Shaping a minibinder against a fungal Copia-like domain

The target is a retrotransposon Copia-like N-terminal domain-containing protein from Pseudogymnoascus sp. WSF 3629. Its site is a largely hydrophobic helical surface bordered by loops and polar residues.

Target: MSTERFLANLKSQEKLKGSANYLSWKRRIEQTLAQASVLEYALGIEKGVKPITFLPNEKLGIGSKESVYIIWFTGNAHAYSIIEATCRSETIETIRLTVDASEAWKLLQNRYEGKGNFVLTKGFDDWHALSLDPEDIAAFNIRFKNINSQLSGAGLDVPPVMSMLHYLNVVQATFPN

Starting binder, 79 residues: DDDDDDLTASEAIEITLEEFEQAFRSLARSSSPSERRRKIRRARDRFEEVYAKLRSGRVRLSPRELLDFTRDVFAELLD

Predicted complex (target, then binder):
Amino acid sequence: MSTERFLANLKSQEKLKGSANYLSWKRRIEQTLAQASVLEYALGIEKGVKPITFLPNEKLGIGSKESVYIIWFTGNAHAYSIIEATCRSETIETIRLTVDASEAWKLLQNRYEGKGNFVLTKGFDDWHALSLDPEDIAAFNIRFKNINSQLSGAGLDVPPVMSMLHYLNVVQATFPN
Amino acid sequence: DDDDDDLTASEAIEITLEEFEQAFRSLARSSSPSERRRKIRRARDRFEEVYAKLRSGRVRLSPRELLDFTRDVFAELLD
């Protein structure tokens, strides 16, 4: 797959919107980074650890300083481009001043991950609080779809038949015996 | 190229909700409150039976099969 086709495929995917879809976005992008062999740069581990020494390479017992740095720089730039390509304009502002993929990844995690748990909890609360105004079923359908989208974006895909069973249970509860 | 064979689960549910909206309004005009309650309970029971089979692994539903099943259930509401 060419680099242009790979990036075009990334850009067509659902972008990071914020806390609402952070967990599903993270899961998907970690797989993409792993397939590209650059996940370690986003995590800041192993080969992804930025070279931080300024000692001459002969004192470190390794190849030229440029060789080690170039390998890291190339992998880091690739990981960064994947992260950036999958962020919306608003979420890109969170990482705009970063140059390291691990820093960008951590800033996105710090900003959105805690709120992702809140979004999932709110989704469950809305699911259980769902009610029908019998004079406005169109509004009810919109709320139902929004709750399912919210849960799916937070990483919980309710099976369709179970989702419809809940829908009908709520409708039935509007007409008590 | 917009063939029903490429139907996603999300699209199937969206069509289902639109069709239920129409059925629900028709039901409100043509059925007593108690008859409407019984018909909705029957529809729910149909979905509960299928869910039990899916949970047990005896049945799998494609998005197309889900839509077809849903349409059969909603046709019963309008009888």

All structures and outcomes here are computed predictions; no binding was measured. Each mutant is compared with the baseline, the best design so far. Changes are always in the binder, and the residues contacted are the target's.

Q: Binder Phe47 rests on Met164 and Leu168, while Leu61 grazes Val161. In the model, does F47Y/L61R tighten or loosen the complex?

A: It loosens the modelled complex greatly, leaving no reliable pose. Both changes bring polar groups toward hydrophobic surface, so either could be responsible.

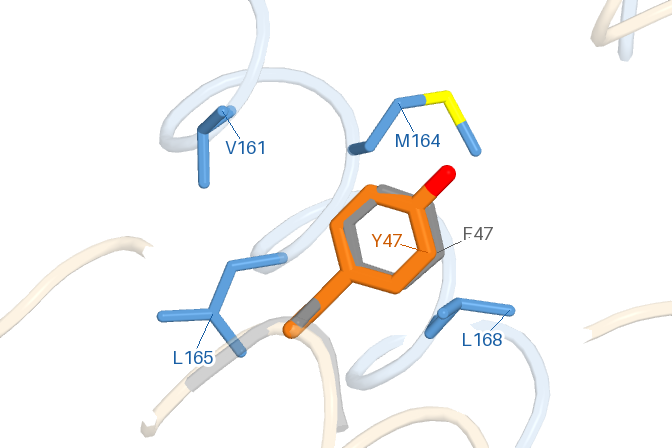
F47Y beside target Val161, Met164, Leu165 and Leu168, with the old side chain gray, the new orange and the target's residues blue. Only one of the repeated predictions is pictured each time, with dashes for its possible hydrogen bonds; the description keeps to bonds found in a majority of the models.

Q: Leu17 lies against Asn141, Phe144, Lys145, Met164 and Tyr167, and Arg37 against Phe175 and Pro176. Tell me whether L17K/R37M affects predicted binding.

A: It seems to: predicted binding weakens sharply, and the binder cannot be placed with confidence. Burying lysine near target Lys145 is plausibly costly, though R37M may contribute.

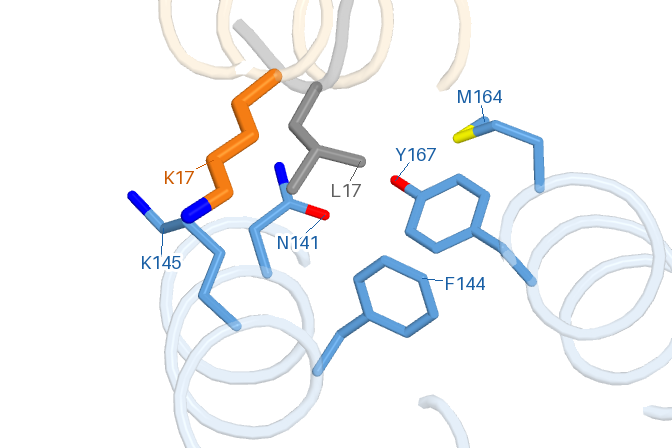
L17K, overlaid on the earlier pose, among target Asn141, Phe144, Lys145, Met164 and Tyr167.

Q: Phe47 covers Met164 and Leu168, and Tyr51 covers Val161 and Met162. True or false: F47M/Y51L is predicted to bind less tightly than the baseline.

A: True, far less tightly in the model, with no dependable pose. Both replacements are hydrophobic, which suggests that ring size or shape matters at one position or both.

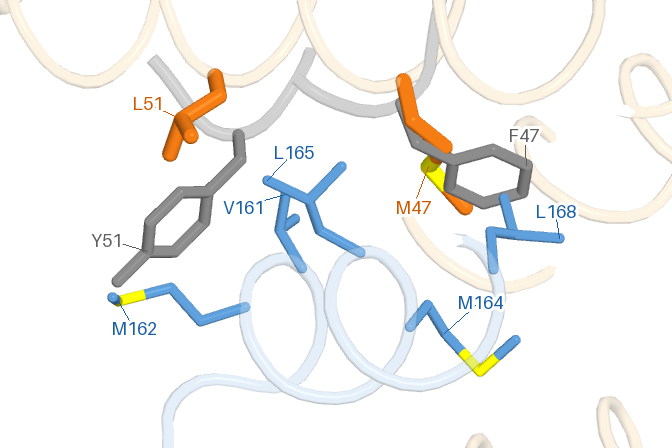
F47M/Y51L with target Val161, Met162, Met164, Leu165 and Leu168.

Q: Phe24 contacts Leu132, Pro134, Ile137, Val171 and Phe175; Ala28 has no lasting contact. Will F24Y/A28R let the binder engage the target more strongly?

A: Yes, more strongly by prediction, and this mutant becomes the baseline. Tyr24 keeps most of the ring's packing, both new residues hydrogen-bond to the Pro134 backbone, and Arg28 forms a salt bridge with Glu135. Binder Arg37 also gains backbone hydrogen bonds to Gln172 and Phe175. Satisfying polar groups at the patch's edge probably helps, but neither change is tested alone.

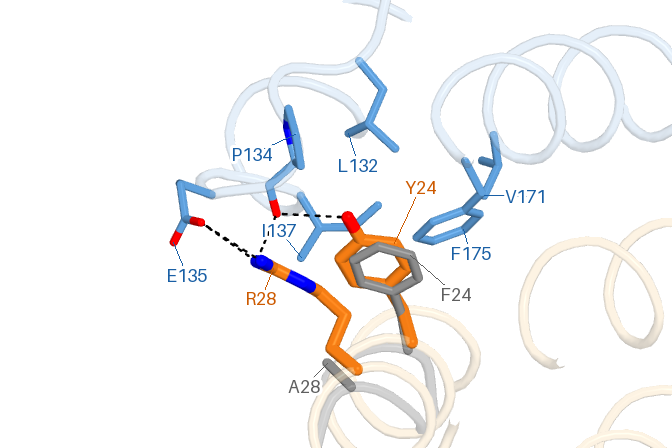
F24Y/A28R with target Leu132, Pro134, Glu135, Ile137, Val171 and Phe175.

Q: Glu14 forms a salt bridge with Lys145, and Leu66 touches Pro160. What does E14D/L66F do to predicted affinity?

A: It raises predicted affinity, and both changes are carried forward. The shorter Asp14 only brushes Lys145, while Phe66 spreads over Pro160, Val161 and Met164. The wider hydrophobic cover may outweigh the lost salt bridge.

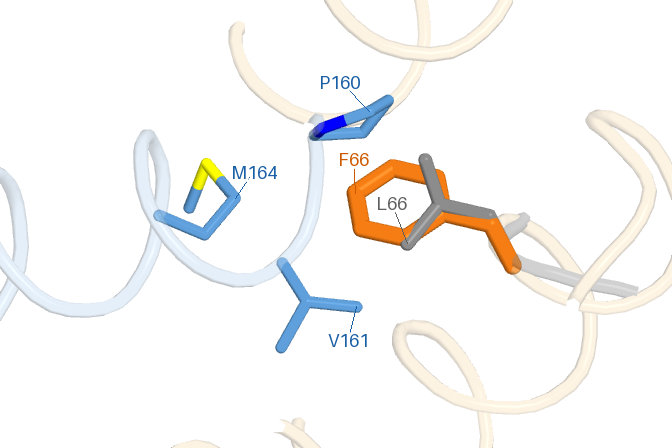
L66F, with the old binder overlaid on the new pose, beside target Pro160, Val161 and Met164.

Q: Phe20 sits against Tyr167, Leu168 and Val171, and Phe66 against Pro160, Val161 and Met164. In the model, does F20L/F66I tighten or loosen the complex?

A: It loosens the modelled complex considerably. Leu20 touches Met164 and Tyr167 but loses Leu168 and Val171, and Ile66 keeps only Pro160. The smaller side chains seem to leave hydrophobic surface uncovered.

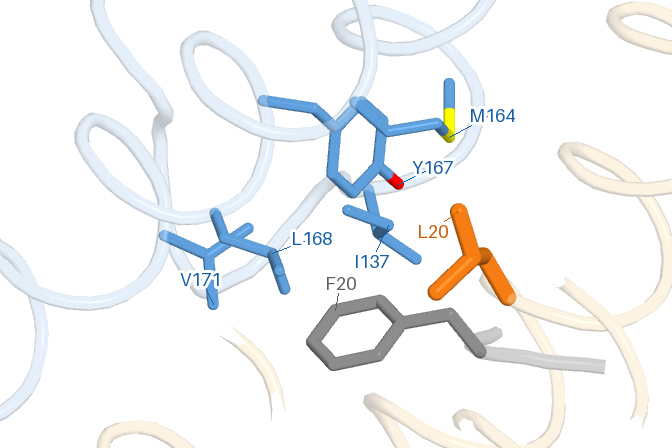
F20L with target Ile137, Met164, Tyr167, Leu168 and Val171.

Q: Phe20 has those same partners, Pro33 skims Phe175, and Arg44 lies along Leu165 and Leu168 while hydrogen-bonding to Asn169. Tell me whether F20I/P33M/R44S affects predicted binding.

A: It seems to: predicted binding is much weaker. Ile20 also loses Leu168 and Val171, and Met33 finds no stable partner. Ser44 keeps the hydrogen bond but lacks arginine's long stem to cover the leucines. Lost packing at 20, 44 or both is the likely cost.

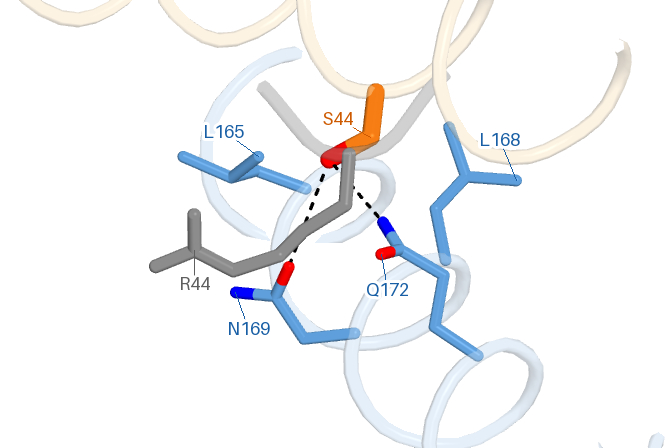
R44S with target Leu165, Leu168, Asn169 and Gln172.

Q: Arg36 leans on Phe175, and Arg60 on Phe54 and the like-charged Lys50. True or false: R36A/R60T is predicted to bind less tightly than the baseline.

A: False; predicted binding is roughly equal, and the baseline stays. Ala36 still meets Phe175, while Thr60 only grazes Thr53 and Phe54. Neither arginine appears essential; at 60, relief of repulsion may offset lost packing.

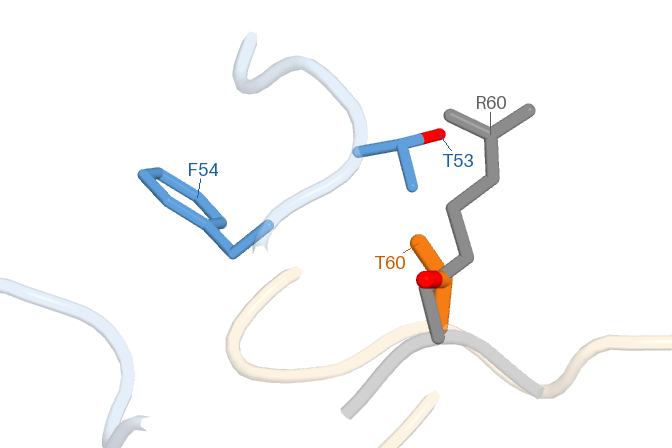
R60T, with the old binder overlaid on the new pose, near target Thr53 and Phe54.

Q: Ile13 touches Pro160 and Met164, and Leu17 nestles among Asn141, Phe144, Lys145 and Tyr167. Will I13Y/L17T let the binder engage the target more strongly?

A: No, much less strongly in the prediction. Tyr13 trades Met164 for Ser163, and Thr17 keeps the backbone hydrogen bond to Asn141 but loses Lys145. Like the earlier lysine mutant, this hints that 17 needs a sizeable nonpolar residue, although Tyr13 may also fit poorly.

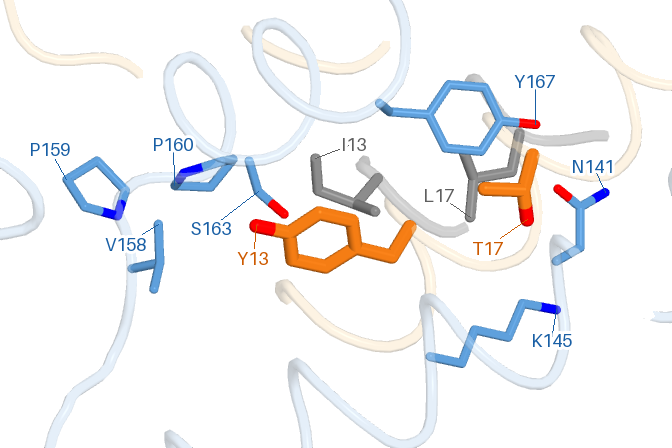
I13Y/L17T with target Asn141, Lys145, Pro160, Ser163 and Tyr167.

Q: Arg44 meets Leu165, Leu168 and Asn169, and Phe47 now spans Val161, Met164, Leu165 and Leu168. What does R44D/F47I do to predicted affinity?

A: It lowers predicted affinity steeply, and no trustworthy pose emerges. Aspartate would put a charge close to the leucines, and isoleucine probably cannot fill the ring's space.

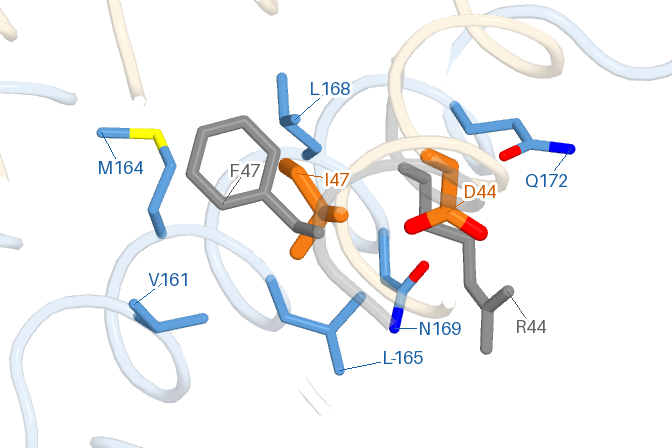
R44D/F47I with target Val161, Met164, Leu165, Leu168, Asn169 and Gln172.

Q: Pro33 skims Phe175, and Phe66 covers Pro160, Val161 and Met164. In the model, does P33V/F66Y tighten or loosen the complex?

A: Neither; modelled binding is about the same, so the baseline stands. Val33 makes no lasting contact, and Tyr66 keeps phenylalanine's partners, suggesting that either ring serves here.

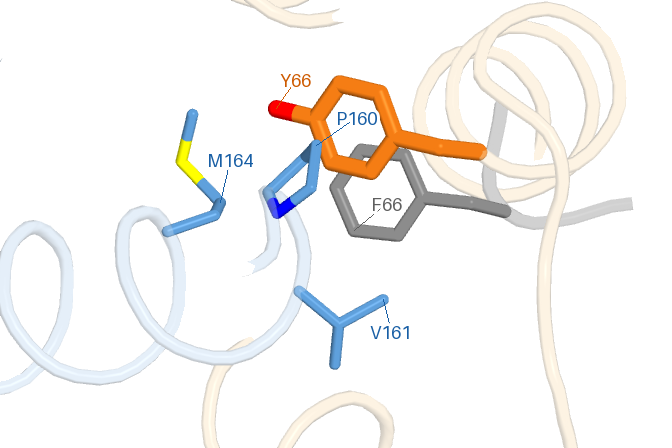
F66Y with target Pro160, Val161 and Met164.

Q: Ala9 just reaches Pro160, Pro33 just reaches Phe175, and Arg36 rests on Phe175. Tell me whether A9P/P33D/R36V affects predicted binding.

A: It seems to: predicted binding improves, making this the baseline. Pro9 settles onto Pro160, Asp33 lies against Phe175 and Pro176, and Val36 retains Phe175. Closer fit at both ends of the site may explain the gain, which cannot be assigned to any single change.

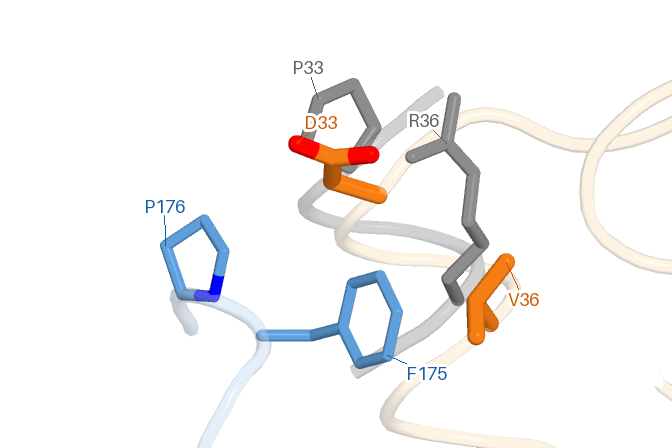
P33D/R36V with target Phe175 and Pro176.

Q: Arg28 bonds to the Pro134 backbone, pairs with Glu135 and touches Phe175; Asp33 contacts Phe175 and Pro176. True or false: R28M/D33R is predicted to bind less tightly than the baseline.

A: False; predicted binding is similar, and the mutant is set aside. Both new residues keep only Phe175. Arg28's polar bonds thus look dispensable here, perhaps because water competes for them, or because new contacts elsewhere compensate.

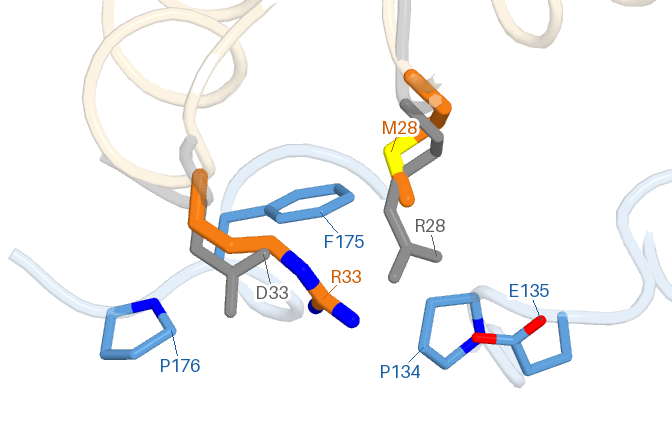
R28M/D33R with target Pro134, Glu135, Phe175 and Pro176.

Q: Asp5 has no regular target contact, and Gly57 lightly touches Phe73. Will D5I/G57L let the binder engage the target more strongly?

A: No, about as strongly in the model, and the baseline holds. Ile5 remains unengaged and Leu57 merely brushes Tyr69 and Phe73, so the added hydrophobic bulk probably buries little.

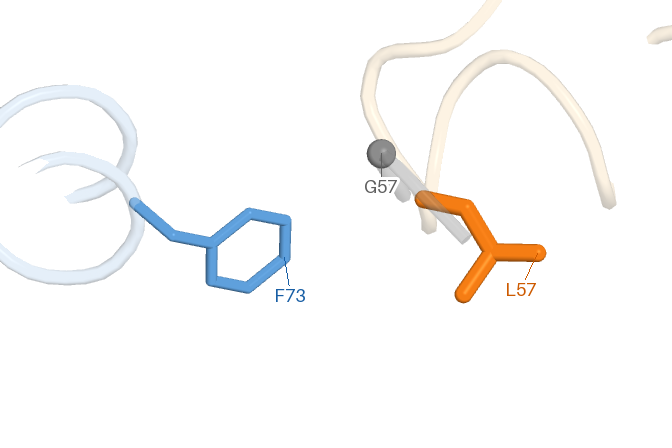
G57L near target Phe73.

Q: Phe47 spans Val161, Met164, Leu165 and Leu168, and Phe66 covers Pro160, Val161 and Met164. What does F47M/F66I do to predicted affinity?

A: It lowers predicted affinity, and neither change is kept. Ile66 loses Met164. Met47 retains the same partners, so contacts alone reveal no defect there, though a flexible chain may fill the space less well than a ring.

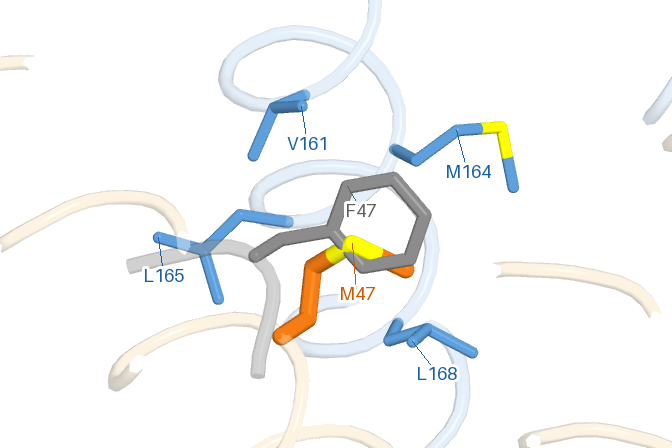
F47M with target Val161, Met164, Leu165 and Leu168.

The best design overall carries A9P/E14D/F24Y/A28R/P33D/R36V/L66F. It is predicted to bind far better than the start, with a confidently modelled interface.

Final binder: DDDDDDLTPSEAIDITLEEFEQAYRSLRRSSSDSEVRRKIRRARDRFEEVYAKLRSGRVRLSPREFLDFTRDVFAELLD

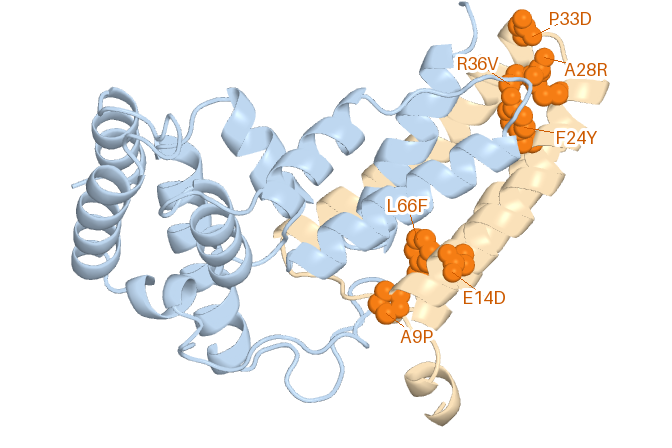
The final complex, with the target pale blue, the binder pale orange and side chains that differ from the start as orange spheres.

The predictions favor a binder that covers the target's hydrophobic stretch from Pro160 to Phe175. Because changes come in groups, individual preferences are inferences. The core appears to want phenylalanine at binder positions 20 and 47, phenylalanine or tyrosine at 66, and leucine at 17 against Phe144 and Tyr167. Ile13 and Tyr51 also look worth keeping, as does Arg44, whose stem covers leucines while its tip bonds to Asn169.

At the rim, the predictions favor Tyr24, which combines packing with a hydrogen bond to the target backbone, and close contact with Pro160 and Phe175. Binder positions 28, 33, 36 and 60 tolerate varied side chains, and the salt bridges at 14 and 28 appear optional. The predictions argue against swapping core rings for aliphatic chains, placing polar or charged groups at 17 or 47, and shortening Arg44, while hydrophobic bulk that hardly reaches the target brings no expected gain.